# Nanobody recognition of an apicomplexan BolA-like protein

Between a helix and a proline in the BolA-like protein from Apicomplexa sits a loop serine, small enough to let a partner approach closely and polar enough to exchange hydrogen bonds with it. This serine and the neighboring helical surface formed the site for a 117-residue nanobody, which was mutated in successive steps. All structures and binding outcomes described here came from computation, and none was measured in an experiment.

Target sequence: MVRAVVEEKIRSALSPTILKLIDKSGGCGAAFDAVIVSSLFEGKSLLDRHRLVNSALSEEMDKIHAFSMKCHTPKEWEEKNKNE

Starting nanobody: QVQLQESGGGLVQPGGSLRLSCAASGSTFIILSMGWYRQAPGKQRELVAAINYLGIEVYADSVKGRFTISRDNAKNTVYLQMNSLKPEDTAVYYCTAFTLGSSGFYWGQGTQVTVSS

Structure prediction before any mutation:
Amino acid sequence: MVRAVVEEKIRSALSPTILKLIDKSGGCGAAFDAVIVSSLFEGKSLLDRHRLVNSALSEEMDKIHAFSMKCHTPKEWEEKNKNE
Amino acid sequence: QVQLQESGGGLVQPGGSLRLSCAASGSTFIILSMGWYRQAPGKQRELVAAINYLGIEVYADSVKGRFTISRDNAKNTVYLQMNSLKPEDTAVYYCTAFTLGSSGFYWGQGTQVTVSS
Repeated sequence: MVRAVVEEKIRSALSPTILKLIDKSGGCGAAFDAVIVSSLFEGKSLLDRHRLVNSALSEEMDKIHAFSMKCHTPKEWEEKNKNE
Repeated sequence: QVQLQESGGGLVQPGGSLRLSCAASGSTFIILSMGWYRQAPGKQRELVAAINYLGIEVYADSVKGRFTISRDNAKNTVYLQMNSLKPEDTAVYYCTAFTLGSSGFYWGQGTQVTVSS
């Protein structure tokens, strides 16, 4: 199942404190929305954060038509929740 | 390039314990995360546990409370302490590493763990 593999690769590479992964293609594994919170994003630009995720999923990206992601540090995530 | 060498696999009875080790070597690299996957015959490879450079651990639900991952950053070595082993844990265990600047994961050759009476 492509979703399970994607989840495992992100968890293995980035050890996220929060990972929300939604298959937008009805379970076909062709389109995902992701929220990824990881300490490994600290000090990295948005572009570099996306590059880390893409690197972790390099074997899977040929099968995925759309992958939308929001990449936060734990500190950014905490501040987002406080300000709401 | 990173090379990964696993050790510590073997045959153990149910309820027993094993400790796996994996050392990373190679020229220039920054290892962000190391971990373990396993593959039983006829099944897909699955994540067992991983640990990042900052010491944050993740585990598959099936091994939580029984397996403990740890890392020696100075030696680029990861360990998997496997306690209360069950026949369902029988698999080839593969060490993995995720590095800065590479595409994808590096994988070891695997070490067999067999849990049988």

Residues are numbered sequentially along each chain, without an antibody numbering scheme. In the starting model, the nanobody's CDR2 lay against target S15, S39 and L40. S33 of CDR1 and framework residues Y37 and L47 met the target helix running from E8 to L14, while CDR3 reached from that helix to another bearing L52, S55, A56 and S58. Every mutant was made from the best design so far and compared with it.

## I56V

Predicted affinity rose with I56V in CDR2. Valine, one carbon shorter than isoleucine, kept both the packing against target S15 and the backbone hydrogen bond to it. The unchanged contacts offered no explanation for the gain. The mutation was carried forward.

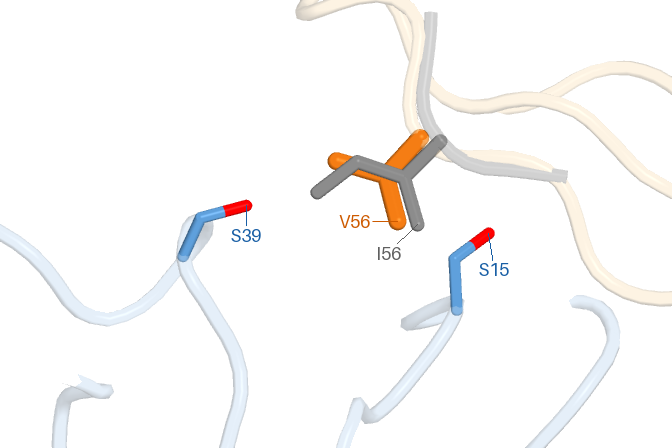
I56V near target S15 and S39, with the old side chain in gray, the new one in orange and target residues in blue. Each close-up shows one of several predicted models, with close polar atoms joined by dashes; the description keeps to bonds found in a majority of the models.

## S33G and S103M

Combining S33G in CDR1 with S103M in CDR3 brought a large predicted loss, and the mutant could not be placed reliably on the target. Nanobody S33 had packed against target A13 and hydrogen-bonded to its backbone, whereas S103 had only grazed target S55 and S58. Removing the S33 hydroxyl was the likelier cause, although the bulkier methionine may have contributed. Neither mutation was kept.

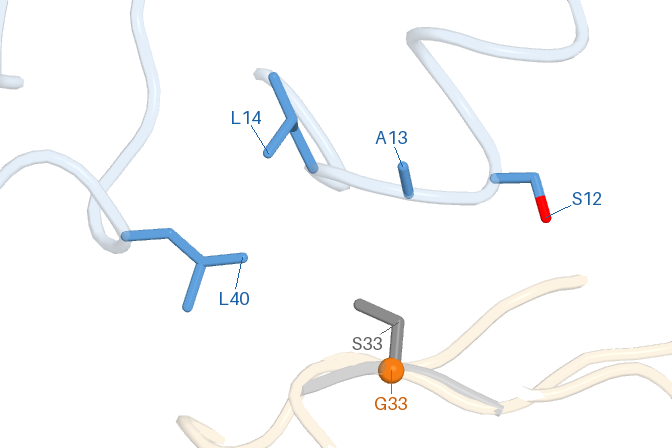
S33G laid onto the earlier design's pose, beside target S12, A13, L14 and L40.

## N52H

N52H in CDR2 made the nanobody far less likely to bind, by the model, and left no dependable binding orientation. The asparagine had nestled against target S15 and L40. Histidine is also polar, but its ring is larger and places donors and acceptors differently, which suggested a need for a particular shape here. N52 stayed.

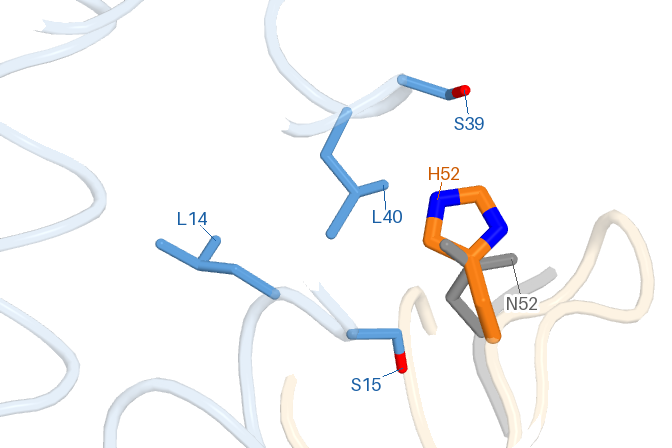
N52H among target L14, S15, S39 and L40.

## N52D and F105L

Predicted affinity fell sharply when N52D was paired with F105L in CDR3, again without a trustworthy complex. Aspartate matches asparagine in size but would bring a negative charge, and no donor, up against target S15 and L40. Leucine replaced a ring that had covered target K9, S12, A13 and A56. This mutant alone could not divide the blame, and it was discarded.

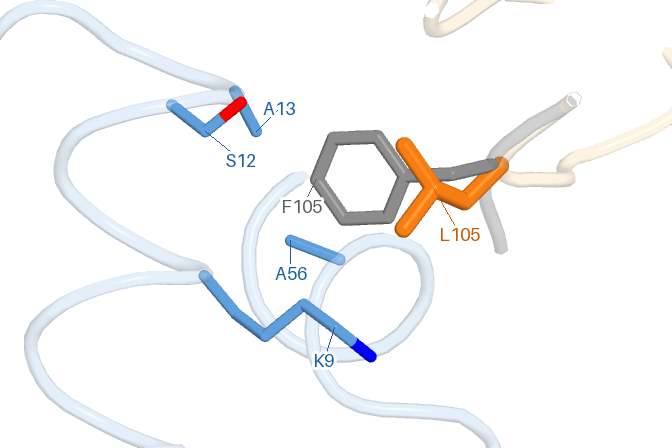
F105L laid onto the earlier design's pose, with target K9, S12, A13 and A56.

## L32A and N52P

L32A in CDR1 together with N52P was computed to be strongly unfavorable, and no convincing arrangement on the target emerged. Nanobody L32 had made only glancing contact with target L40 and L52. Proline at position 52 removed the amide beside target S15 and constrained the backbone. A need for that amide would fit the histidine and aspartate mutants too, though L32A could have mattered. The pair was dropped.

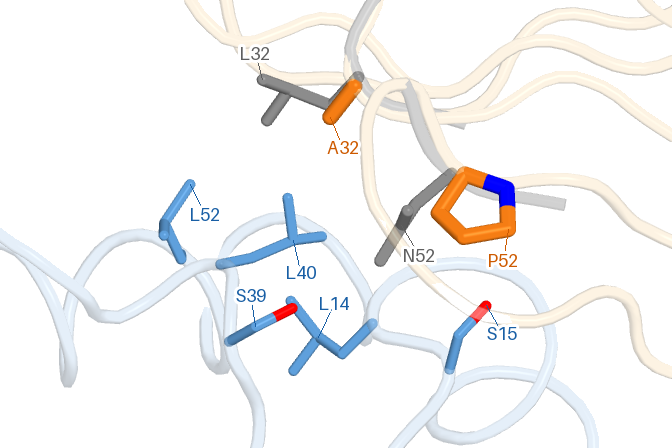
N52P and L32A, with target L14, S15, S39, L40 and L52.

## V58N and G101S

V58N in CDR2 and G101S in CDR3 yielded a predicted gain. Nanobody V58 had simply rested on target R11 and S15. Asparagine preserved that packing and added hydrogen bonds to R11 and the P16 backbone, a plausible advantage on so polar a surface. S101 merely brushed target S55, where glycine had made no lasting contact.

Elsewhere, nanobody N52 gained hydrogen bonds to target S39 and the L14 backbone. Nanobody Y37 and G104 lost backbone-directed bonds to target E8 and S55, respectively, and F98 slipped off target L52. The contacts pointed to N58, but the mutations were not tested separately. Both entered the best design so far.

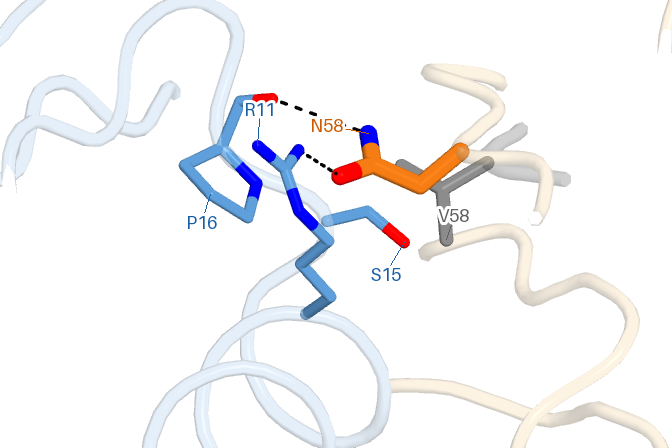
V58N beside target R11, S15 and P16.

## L100E and F105L

Predicted affinity increased with L100E and F105L, both in CDR3. Nanobody L100 had scarcely reached target L52, whereas glutamate formed a salt bridge with target K44. L105 still covered target K9, S12 and A13, giving up only A56. Nanobody V56 settled onto target T17, F98 returned to target L52, and the S102 backbone bonded to target S55, while the bond from the L47 backbone to target E8 disappeared.

The salt bridge was an appealing explanation, though its share of the gain was not isolated. Leucine's acceptance here also cast suspicion on N52D in the earlier pairing. Both mutations were retained.

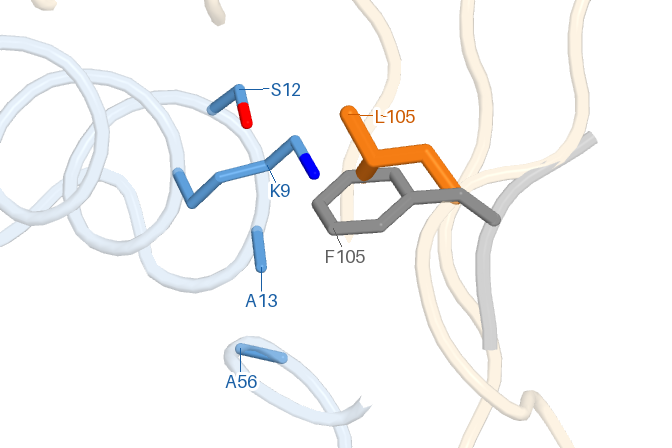
F105L over target K9, S12, A13 and A56.

## A50I

A50I in CDR2 caused a steep predicted loss. Alanine had packed on target S12 while its backbone hydrogen-bonded to target S15, and isoleucine kept only the packing. Nanobody L32 gained contact with target L40, but S33 stopped packing on target A13, and L47 on E8 and S12. The branched side chain probably held the surfaces apart where a methyl group had fitted. Alanine remained.

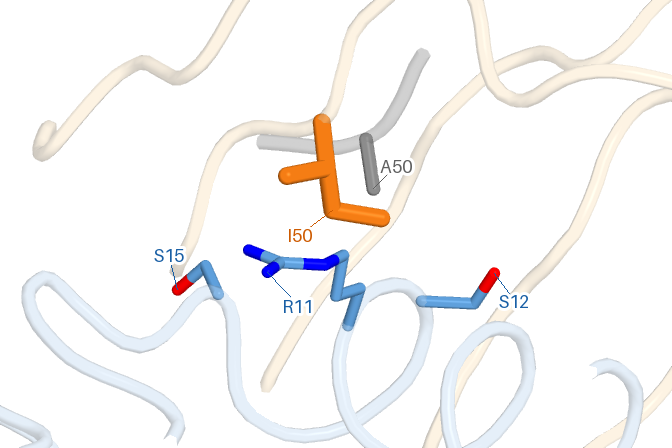
A50I facing target R11, S12 and S15.

## L105Y

With L105Y, predicted affinity decreased markedly. The tyrosine itself looked well engaged, regaining target A56 and hydrogen-bonding to the backbone of K9 and A13, and nanobody L47 recovered its bond to target E8. However, the backbone bonds from nanobody A50 to target S15 and from S102 to S55 were lost, as was V56's packing on T17. Since phenylalanine had been tolerated earlier, accommodating the extra hydroxyl may have disturbed the wider fit. L105 was kept.

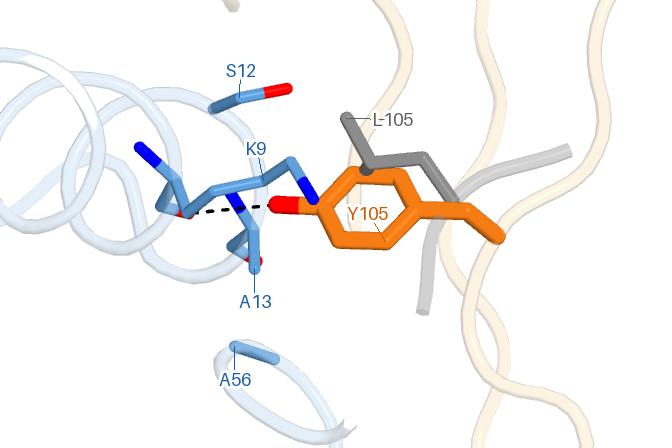
L105Y with target K9, S12, A13 and A56.

## Y53L

Y53L in CDR2 was computed to be unfavorable. The tyrosine ring had lain against target L40, which the shorter leucine hardly reached. New hydrogen bonds from nanobody N52 and N58 to target S15 apparently did not compensate for the lost nonpolar cover, and the mutation was set aside.

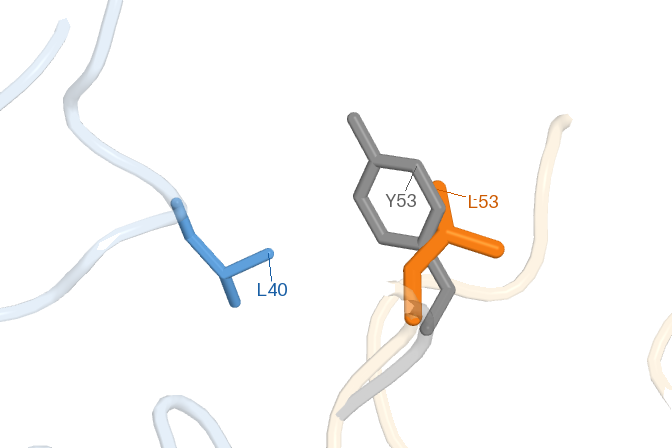
Y53L next to target L40.

## E100Q and G104H

The CDR3 pair E100Q and G104H left the nanobody much less likely to bind, by the model. Neutral glutamine could not maintain the salt bridge to target K44. Histidine only skimmed target S55 and S58, to which the glycine backbone had been hydrogen-bonded. Nanobody S102 also lost its bond to S55, and L105 lifted off target S12 and A13. Lost charge and crowding of the loop were both plausible causes, and neither mutation was adopted.

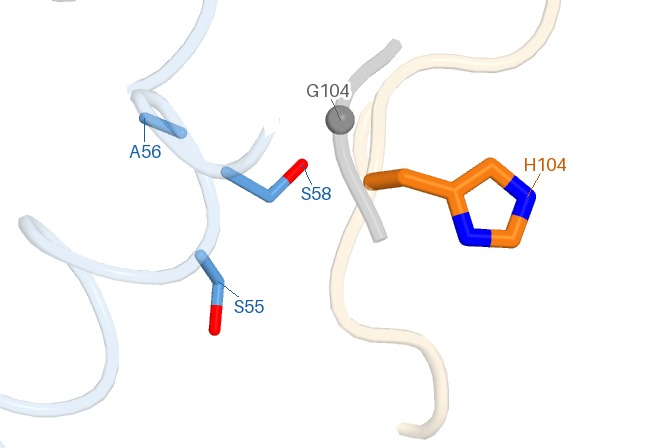
G104H near target S55, A56 and S58.

## E100R and S103V

A large predicted loss followed E100R and S103V. Arginine put a positive charge where glutamate had paired with target K44, and valine lacked the hydroxyl that had bonded to target S58. Neither found a stable contact. The nanobody shifted on the target, breaking the backbone bonds from A50 and V56 to target S15 and V56's packing on T17. Either mutation could have prompted the shift, and both were discarded.

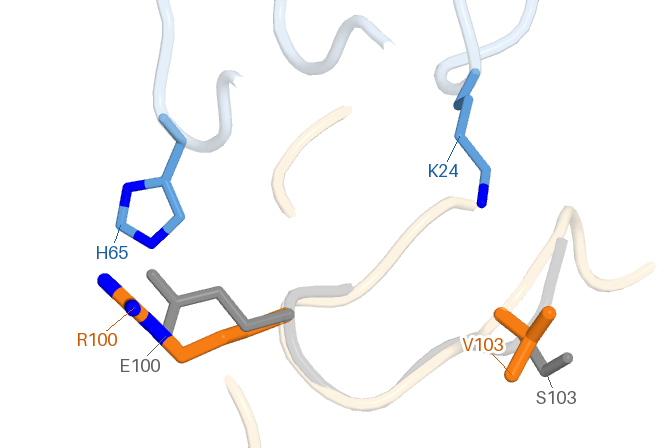
E100R and S103V with target K24 and H65, the old binder laid onto the new pose.

## L54F

L54F in CDR2 left predicted affinity essentially unchanged. Phenylalanine kept leucine's contact with target S39 and extended to L40. Nanobody L32 also reached L40 and N52 bonded to the S15 backbone, but Y53 lost its packing on L40. The exchanges seemed to cancel, so L54 stayed.

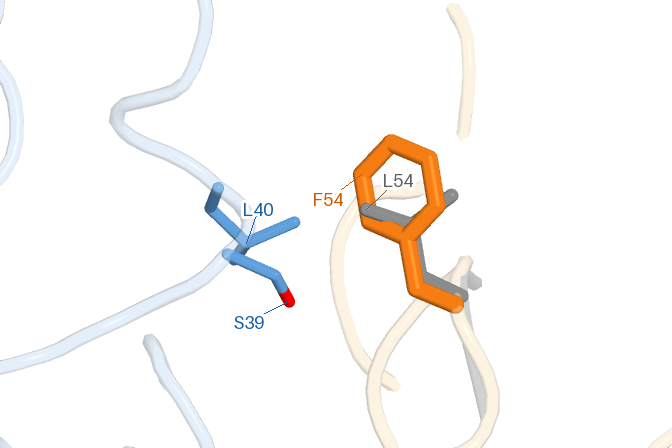
L54F against target S39 and L40.

## A50G and Y53E

Predicted affinity fell a long way with A50G and Y53E. Glycine lost alanine's packing on target S12 and its backbone bond to S15. Glutamate still touched target L40, but set a charge against a nonpolar side chain. Nanobody V56 lost its hold on target S15 and T17, and N58 traded its hydrogen bond to R11 for one to that residue's backbone. Both mutations plausibly loosened CDR2, and neither was carried forward.

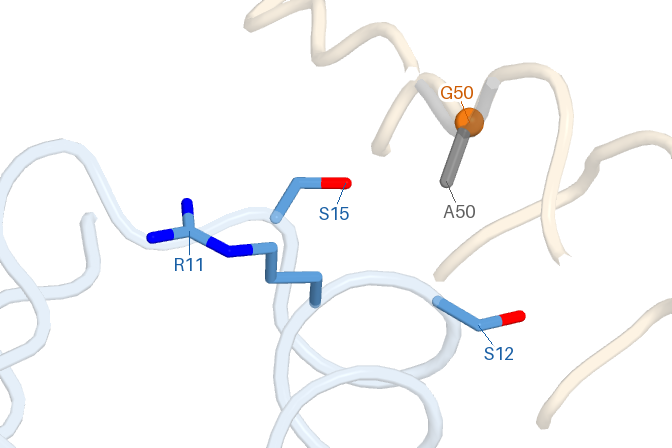
A50G with target R11, S12 and S15.

## I51L

The conservative CDR2 mutation I51L produced a predicted loss. Isoleucine had been only marginally in contact with target S15, whereas the mutant bonded to it through the L51 backbone and packed V56 against it. These added contacts did not explain the outcome; isoleucine may have better supported the nanobody's own structure. I51 was retained.

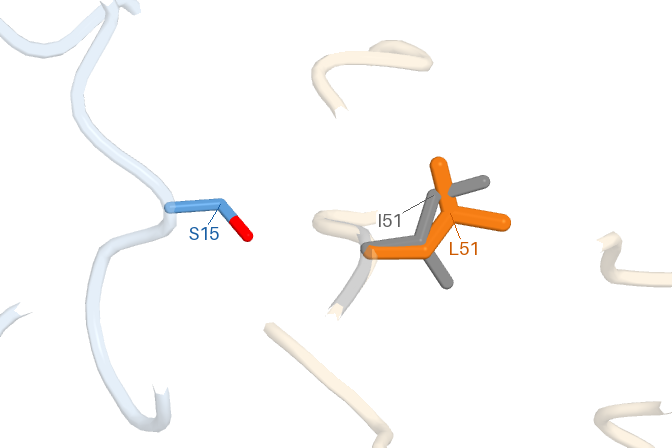
I51L beside target S15.

## S33Y and E100W

S33Y with E100W was computed to be highly unfavorable, giving no reliable model of the complex. Tyrosine put a large ring where serine had fitted against target A13 and bonded to its backbone, while tryptophan removed the charge that paired with target K44. Either could have been responsible, and the mutant was abandoned.

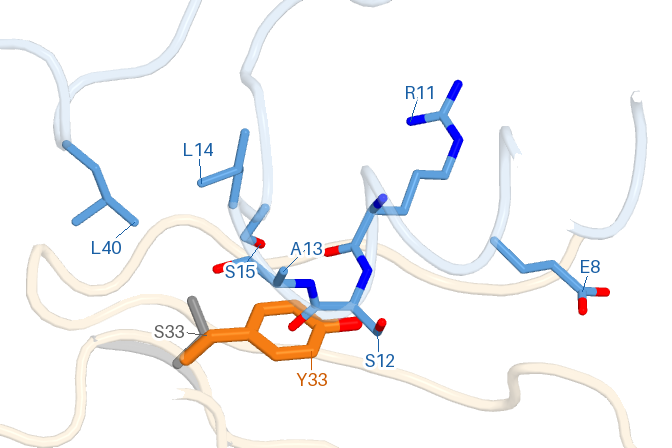
S33Y laid onto the earlier design's pose, among target E8, R11, S12, A13, L14, S15 and L40.

## L54K

Predicted affinity decreased with L54K. Lysine kept the contact with target S39 and formed a salt bridge to target E42, and nanobody L32 gained packing on target L40. An exposed ion pair may not have repaid the cost of replacing a nonpolar side chain, an inference consistent with leucine and phenylalanine faring alike. The mutation was not kept.

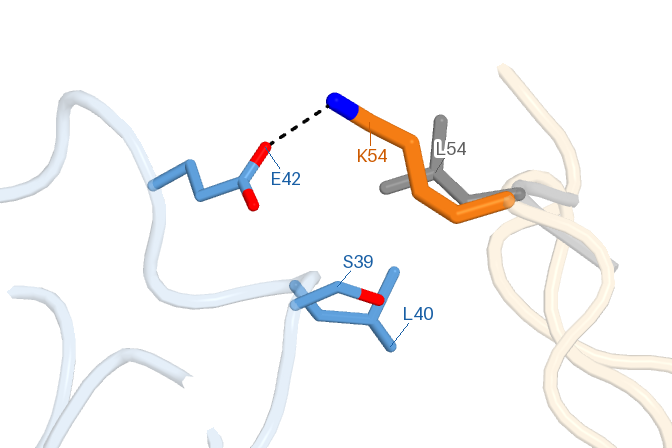
L54K with target S39, L40 and E42.

## L32I and S33L

The adjacent CDR1 mutations L32I and S33L led to a severe predicted loss, with no credible placement on the target. Nanobody L32 had been peripheral to target L40 and L52, whereas leucine at position 33 could not reproduce serine's hydrogen bond to the A13 backbone. That loss was shared with the glycine and tyrosine mutants, though each also carried another mutation. L32 and S33 remained.

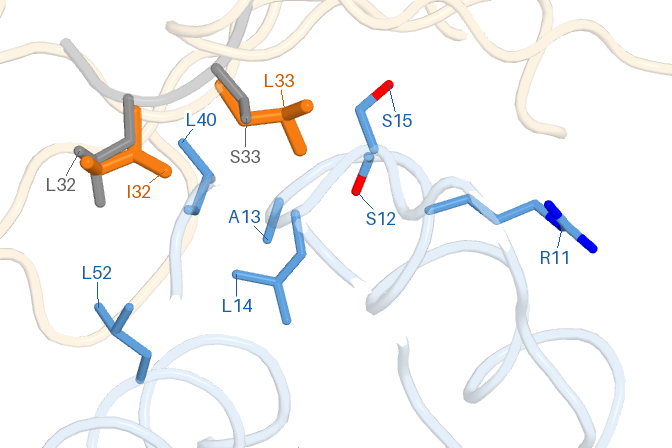
S33L and L32I laid onto the earlier design's pose, with target R11, S12, A13, L14, S15, L40 and L52.

## The resulting design

The best design overall carried I56V, V58N, L100E, G101S and F105L. Its interface was modelled with confidence, and its predicted affinity was far above that of the starting nanobody.

Final nanobody: QVQLQESGGGLVQPGGSLRLSCAASGSTFIILSMGWYRQAPGKQRELVAAINYLGVENYADSVKGRFTISRDNAKNTVYLQMNSLKPEDTAVYYCTAFTESSSGLYWGQGTQVTVSS

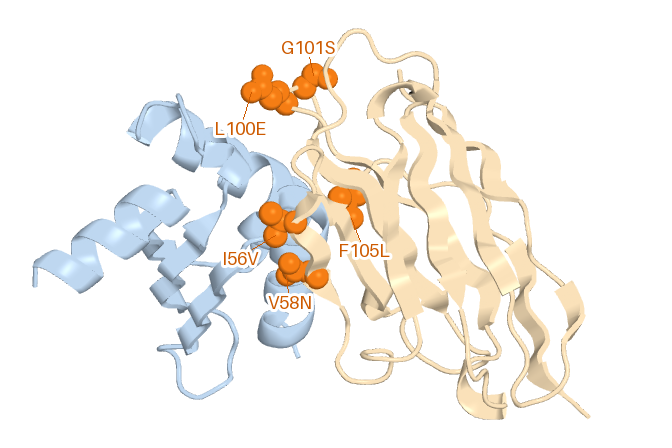
The whole final complex, with the target in pale blue, the nanobody in pale orange and side chains that differ from the start as orange spheres.

## What the target wants from a binder

The predictions favored small, closely fitting residues against the target's S12 to S15 stretch: serine at nanobody position 33 to bond to the A13 backbone, and alanine at 50 to let CDR2 lie against S15. Around that serine they favored neutral amides, with N52 reaching target S39 and the L14 backbone, and N58 reaching R11, S15 and the P16 backbone. Valine was preferred to isoleucine at 56, and isoleucine to leucine at 51.

Nonpolar cover completed the modelled interface. Nanobody Y53 lay on target L40, leucine or phenylalanine at 54 on S39, and L105 on K9, S12 and A13. F98 and framework residues Y37 and L47 packed on the helices but were never varied. In CDR3, the predictions favored an acid at 100 opposite target K44, with S103 and G104 bonding to the S55 to S58 region, although the evidence came from paired mutations.

The changes to avoid, by the model, were bulk at 50, replacement of S33 or N52, loss of the ring at 53, lysine at 54 and tyrosine at 105. A new hydrogen bond or salt bridge did not by itself bring a predicted gain, especially when the close fit around target S15 was disturbed.